The binder covers a mostly helical surface of an XRE-family transcriptional regulator from Tahibacter amnicola. Aromatic and aliphatic side chains form the middle of this surface, and charged and polar groups line its rim. The binder is a 64-residue minibinder with three helices. All structures and binding effects described here are computed predictions, not experimental measurements.

Target sequence: MPNNDTLGSLITTARKAKGLSQKELAERVALSPQYLNDIEHDRRMPSSPEFVTQVARVLSLDADYLSFLADTWPDSLRRQIKSADDFTRLVTAFRRKQSGS

Starting binder sequence: DEFESFFRLLFSGNKRIIRRFLKMMYREAMKMLRRVEEGGGSEEKAEELREDLEIIAEELRMLQ

The two are predicted to dock like this:
């Protein structure tokens, strides 16, 4: 499998595809342009879970995929996993999917 | 399936993404286990979490 995407590179590519400057994106997601620049150059990781949700919405990116690149727990799973029983179902499903592919 | 769309996305990525997810799951399982053990929770739930940890660790080893 290719291993060529970073959080920063994905954001840069998607931003440019939308025709947005870093300043314009930063304004839409309430960040400073310098903070966004640091993230796009992989010098900094986001410190807020809201970053992933807002950036994914503005750039039309998959929020779960962006979460993986940002080393954050996907919001969709956080809502589904409320108990240890829910977590065990997730682990079991992962093993089944891994073995069935 | 309950997690089908999520796993389809996860497994379309590279091994680094899968490894990050597995590490996140491991950390969460450890936190849950500590809460069950410290809170006087059931031994059955604690054992299930220990099995989950072993499964996750095996999957991490298989990615190498």
């Amino acid at each position: 499998m290719p291993n060529n995407d970073t959080l920063g590179s994905l954001i840069t590519t998607a931003r440019k595809a939308k025709g947005l400057s870093q300043k314009e994106l930063a304004e839409r997601v309430a960040l400073s342009p310098q903070y966004l620049n640091d993230i796009e150059h992989d010098r900094r990781m986001p410190s807020s879970p809201e970053f992933v949700t807002q950036v994914a919405r503005v750039l039309s990116l998959d929020a779960d995929y962006l979460s993986f690149l940002a080393d954050t727990w996907p919001d969709s799973l956080r809502r589904q996993i409320k108990s240890a029983d829910d977590f065990t179902r997730l682990v079991t499903a992962f093993r089944r999917k891994q073995s069935g592919s | 399936d309950e997690f089908e769309s999520f796993f389809r996305l996860l497994f379309s990525g590279n091994k680094r993404i899968i490894r990050r997810f597995l590490k996140m799951m491991y950390r969460e399982a450890m936190k849950m286990l500590r809460r069950v053990e410290e809170g006087g929770g059931s031994e059955e739930k604690a054992e299930e979490l220990r099995e989950d940890l072993e499964i996750i660790a095996e999957e991490l080893r298989m990615l190498q």

The starting design is the first baseline. Each mutant is built on the best design so far and compared with it, and all edits are to the binder.

## Mutant 1: M25L and A29Q

With M25L and A29Q, predicted binding is essentially unaffected. Both sit in helix 2. L25 keeps methionine's contacts with target W73, F87 and L90 but trades F94 for V91. The longer Q29 stays against target F87, reaches V91 and hydrogen-bonds to T88. Losses elsewhere, including binder F21 against target L77, may offset these gains. Neither edit is kept.

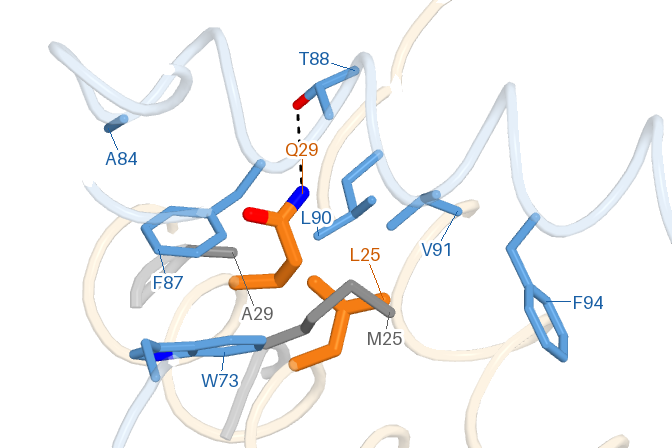
M25L and A29Q near target W73, F87, T88 and V91, with old side chains in gray, new ones in orange and target residues in blue. Only one of the repeated predictions is pictured each time, with dashes for its possible hydrogen bonds; the text follows the consensus of the predictions, so the two can differ.

## Mutant 2: M24Y

Within the binder, M24Y sharply decreases predicted affinity. M24, in helix 2, lies against the target loop at D71, T72 and W73. The mutant yields no reliable bound structure, so its contacts are unknown. A rigid ring may fit poorly where flexible methionine can follow the loop. M24 stays.

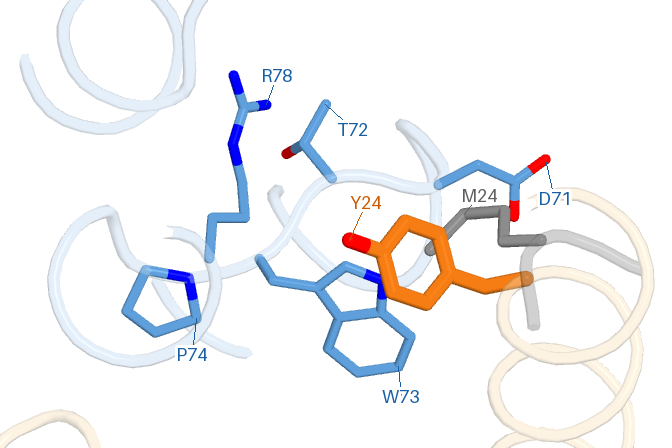
M24Y beside target D71, T72 and W73.

## Mutant 3: E28I and E59I

For the mutant carrying E28I and E59I, computed affinity declines steeply. In the baseline, E28 of helix 2 touches target F87, and E59 of helix 3 touches F94. Isoleucine might seem to suit these aromatic neighbours, but the complex cannot be modelled with confidence. The loss cannot be assigned to either edit, and both are dropped.

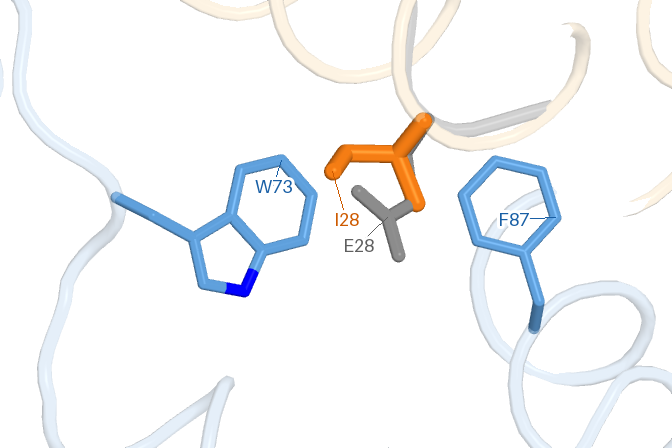
E28I near target W73 and F87, with the mutant laid onto the baseline pose.

## Mutant 4: F7M and F21Y

Together, F7M and F21Y are expected to weaken the complex greatly. F7, in helix 1, meets target L90, A93, F94 and K97, while F21, in helix 2, meets F68, L77, L90 and F94. No dependable binding mode emerges for the mutant. Removing one ring or placing a hydroxyl among nonpolar groups could each be costly. The baseline stands.

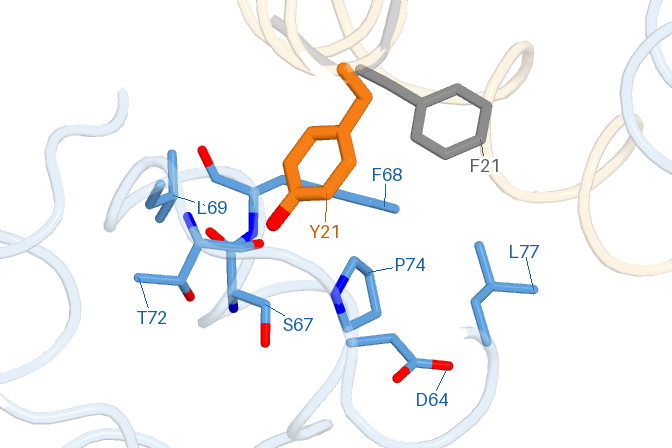
F21Y near target F68, P74 and L77, with the mutant superimposed on the baseline pose.

## Mutant 5: I55Y

I55Y brings no appreciable change from the baseline in predicted binding. In helix 3, tyrosine retains isoleucine's contacts with target V91 and R95 and adds F94. Meanwhile, binder I56 loses target V91, and binder E59 exchanges target F94 for a hydrogen bond to Q98. The ring seems to redistribute contact without a net benefit, and it is not adopted.

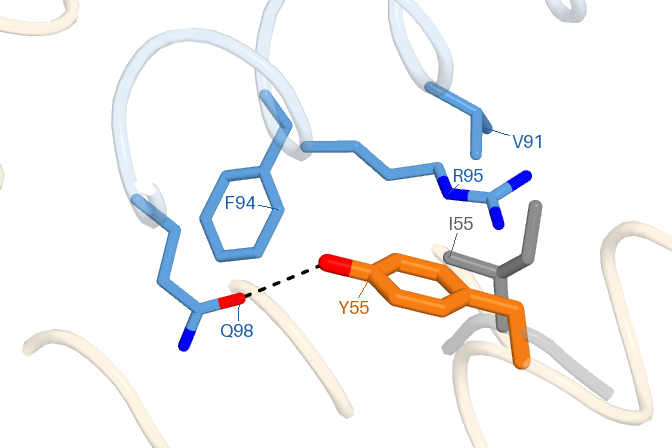
I55Y beside target V91, F94 and R95.

## Mutant 6: F3M and L10G

For F3M with L10G, the predicted consequence is worse binding. At position 3, just ahead of helix 1, methionine keeps target I81 and L90 but exchanges L77, Q80 and A93 for D86 and R89. Glycine gives up L10's hold on target F68 and F94 and may also loosen helix 1. Salt bridges from binder E2 to target R89 and from binder E4 to target K97 disappear. Either edit could be responsible, and neither is kept.

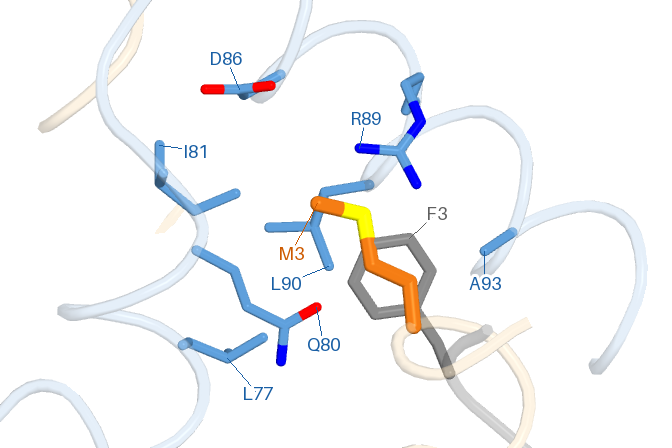
F3M among target L77, Q80, I81 and L90.

## Mutant 7: G13N and E48Q

With G13N and E48Q, predicted binding improves. G13, in the loop after helix 1, only grazes target M1, whereas N13 rests against Y65. In helix 3, E48 places a negative charge close to target D85. The similarly sized but neutral Q48 hydrogen-bonds to both D85 and T88. Replacing repulsion with hydrogen bonding is a plausible source of the gain, although the edits are not tested separately. Both enter the new baseline.

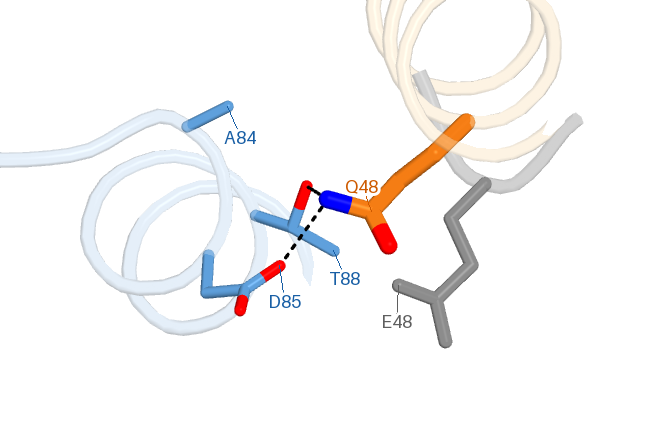
E48Q beside target A84, D85 and T88.

## Mutant 8: F6N

The F6N edit decreases the binder's predicted affinity. F6, in helix 1, lies against target F68, P74 and L77, and asparagine retains only L77. Binder R20 also loses its hydrogen bond to the backbone of target F68. A small polar amide probably covers this hydrophobic patch less well than a ring does. F6 is retained.

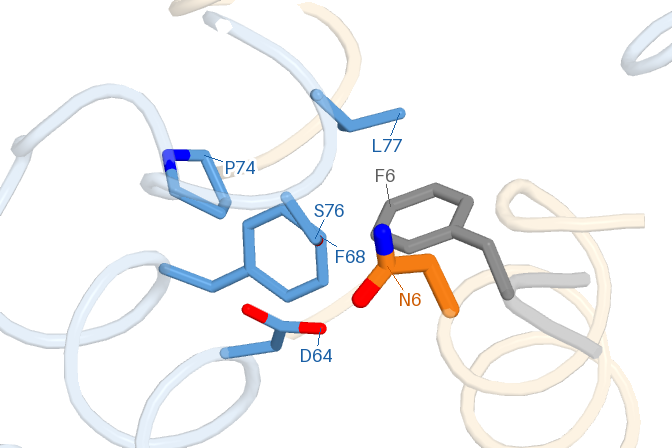
F6N near target F68, P74 and L77.

## Mutant 9: E28I

For the E28I mutant, modelled affinity declines. In the current baseline E28 touches target W73, and isoleucine keeps that contact while adding F87. The contacts therefore do not explain the decline, though they show that extra hydrophobic contact is no guarantee of a gain. The edit is discarded.

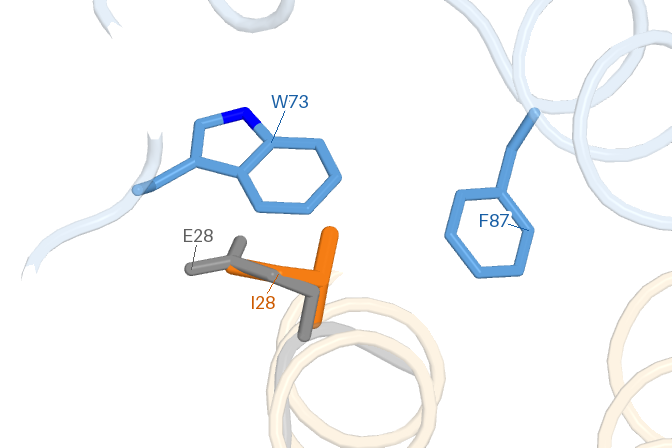
E28I beside target W73 and F87.

## Mutant 10: N14L and R16S

N14L and R16S together are expected to weaken the complex. In the loop before helix 2, N14 brushes target D5, whereas L14 touches N3. R16, in helix 2, forms a salt bridge with target D5 that the short, neutral serine cannot replace. That lost pairing is a plausible cause, but leucine may also contribute. The baseline is unchanged.

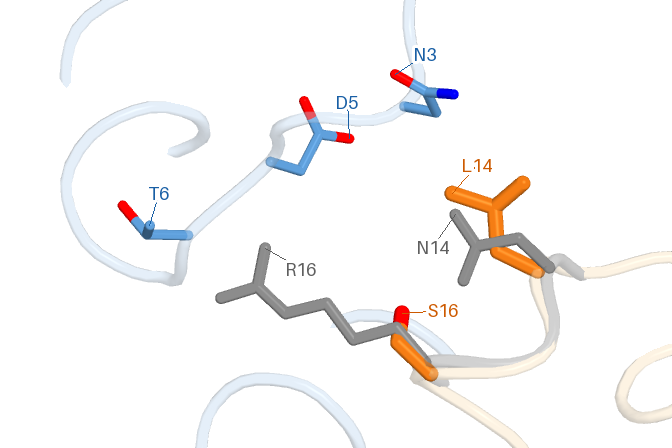
R16S and N14L near target N3 and D5.

## Mutant 11: E28D and D52F

E28D with D52F marks a large predicted regression from the baseline. D28 hydrogen-bonds to target W73, which E28 simply touches, and also meets F87. In helix 3, D52 lies against target F87, T88 and V91 and hydrogen-bonds to T88, whereas F52 contacts only F87. A bulky ring with no hydrogen-bond acceptor may suit this spot poorly, although its effect is not isolated. Both edits are dropped.

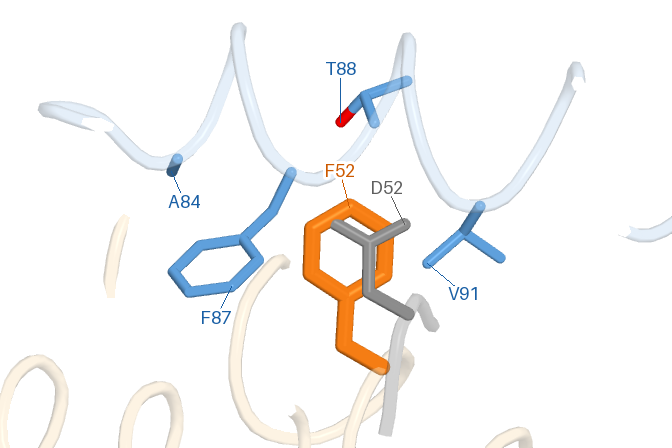
D52F near target F87, T88 and V91.

## Mutant 12: E2D and E28D

When E2D accompanies E28D, computed binding worsens. Near the binder's N-terminus, D2 preserves the salt bridge to target R89, and D28 again hydrogen-bonds to W73. Elsewhere, binder F6 loses target P74, and binder R20 loses its bond to the target F68 backbone. Shortening the acids may shift the fit. The decline is milder than in mutant 11, which suggests that D52F adds to the loss there. Neither edit is kept.

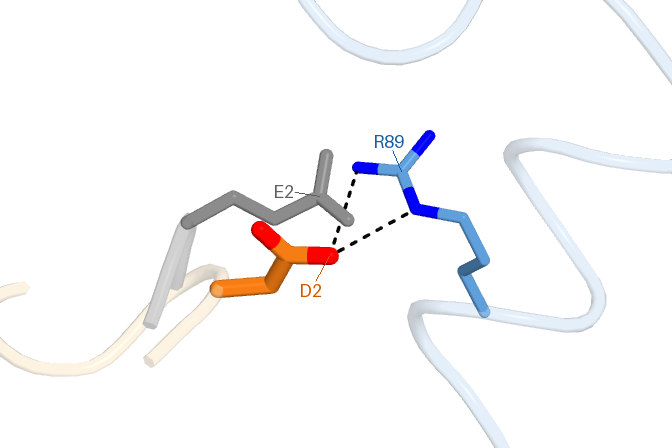
E2D beside target R89.

## Mutant 13: N14S

With N14S, predicted binding improves. N14 has only glancing contact with target D5, and S14 has no persistent partner, so direct contacts do not explain the gain. Serine may instead favor a loop shape that seats the helices better. Binder D1 gains a salt bridge to target K97, and binder F3 and F21 reach target Q80 and W73, respectively, while binder R20 loses its salt bridge to target D71. N14S joins the baseline.

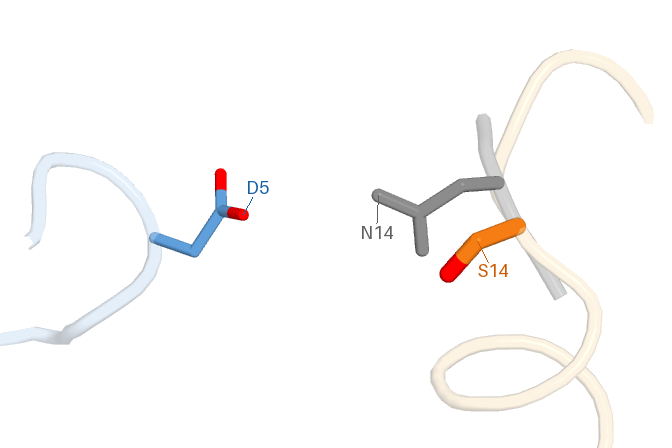
N14S near target D5.

## Mutant 14: A29L

Within helix 2, A29L decreases predicted affinity. Leucine meets only target F87, as alanine does, while binder L10 and I18 both lose target F94. The branched side chain may nudge the helices out of place. Bulk alone is an incomplete explanation, since glutamine is tolerated here alongside M25L in mutant 1. A29 stays.

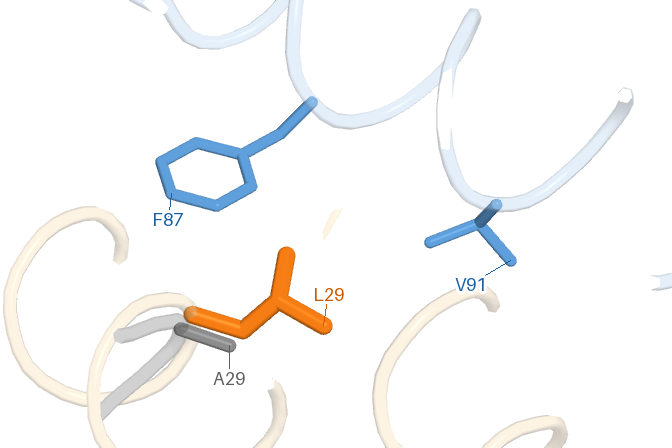
A29L near target F87 and V91.

## Mutant 15: I17H and I55N

For the mutant with I17H and I55N, predicted affinity declines. In helix 2, H17 keeps isoleucine's contact with target F68, adds N4 and L69, and hydrogen-bonds to the D5 backbone. N55 hydrogen-bonds to target R95 but loses V91. The new bonds may not repay the cost of putting polar groups against nonpolar surface. Their separate effects are unknown, and both edits are dropped.

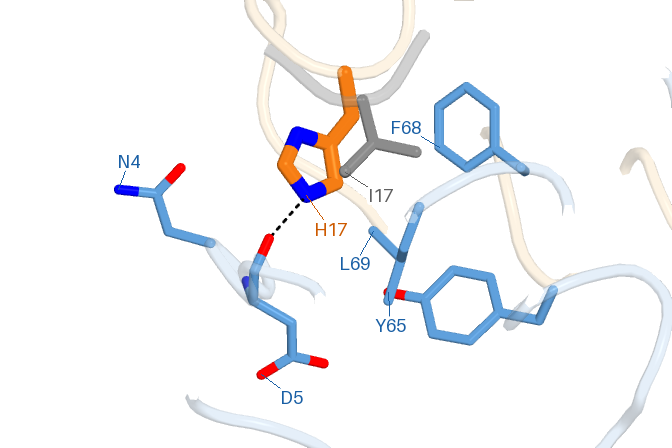
I17H near target N4, D5, F68 and L69.

## Mutant 16: F7L and I18R

F7L and I18R are expected to leave the complex about as stable as before. L7 keeps target A93, F94 and K97 but loses L90. In helix 2, R18 only skims target F94 and Q98, where isoleucine sits against F94. New hydrogen bonds from binder N13 and S14 to target Y65 and D5, respectively, may compensate. A ring at position 7 thus appears dispensable in this setting, but the baseline stands.

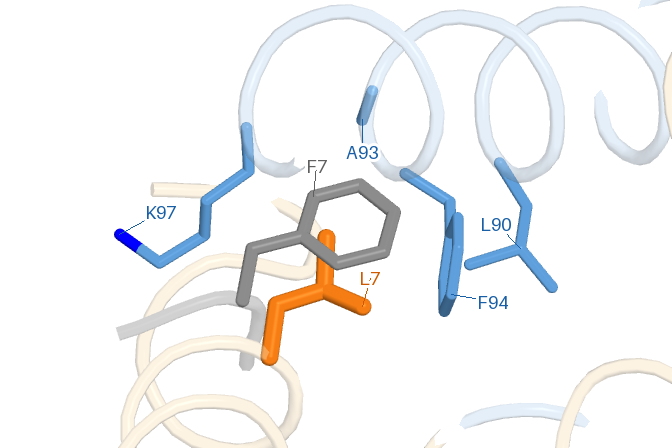
F7L near target L90, A93, F94 and K97.

## Mutant 17: R20Y and Q48R

R20Y with Q48R falls far below the baseline in predicted binding. R20, in helix 2, hydrogen-bonds to the backbone of target F68 and L69, whereas Y20 merely touches L69. R48 forms a salt bridge with target D85 but forfeits glutamine's hydrogen bonds to T88 and the A84 backbone. The charge pair seems insufficient to replace the bonds lost at both sites. Neither edit can be singled out, and neither is kept.

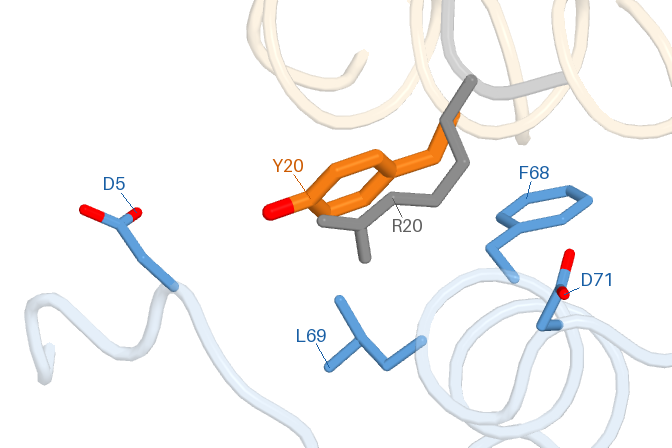
R20Y near target F68, L69 and D71.

## Mutant 18: F3M

With F3M alone, computed binding worsens. F3 spans target L77, Q80, I81, R89 and L90, while methionine holds only I81 and L90. Neighbouring binder D1 and E2 lose their salt bridges to target K97 and R89, respectively. The broad ring probably anchors the binder's N-terminus, consistent with mutant 6. F3 is retained.

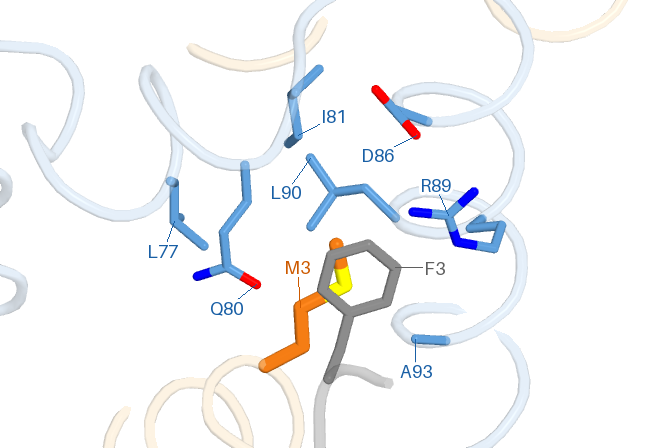
F3M near target L77, Q80, I81, R89 and L90.

## The final design and what the target favors

The best design is mutant 13, which carries G13N, N14S and E48Q. Its predicted binding is far better than that of the starting design, and its interface is modelled with confidence.

Final binder sequence: DEFESFFRLLFSNSKRIIRRFLKMMYREAMKMLRRVEEGGGSEEKAEQLREDLEIIAEELRMLQ

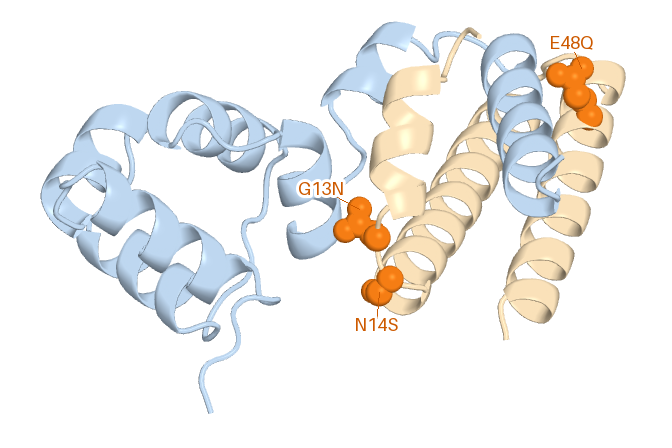
The final complex, with the target in pale blue, the binder in pale orange and side chains that differ from the start as orange spheres.

The predictions favor a hydrophobic centre that covers target F68, W73, P74, L77, F87, L90 and F94. Single edits support phenylalanine at binder positions 3 and 6, flexible methionine at 24 and small alanine at 29. Binder F7, L10, I17, F21 and M25 complete this surface, though they are tested only in paired edits. Position 55, against target V91, accepts isoleucine or tyrosine.

At the rim, the predictions favor well-placed polar groups: binder R20 at the backbone of target F68 and L69, a neutral Q48 beside target D85 and T88, and D52 bonding to target T88. Evidence for these also comes from paired edits. Acidic residues at the binder's N-terminus complement target R89 and K97, and the loop after helix 1 does best with N13 and S14.

The models argue against smaller or polar replacements for binder F3 and F6, tyrosine at 24, isoleucine at 28 and leucine at 29. An acid facing target D85 also appears best avoided. Added bulk or a new hydrogen bond is not enough for a predicted gain, and each is best judged by the contacts it displaces.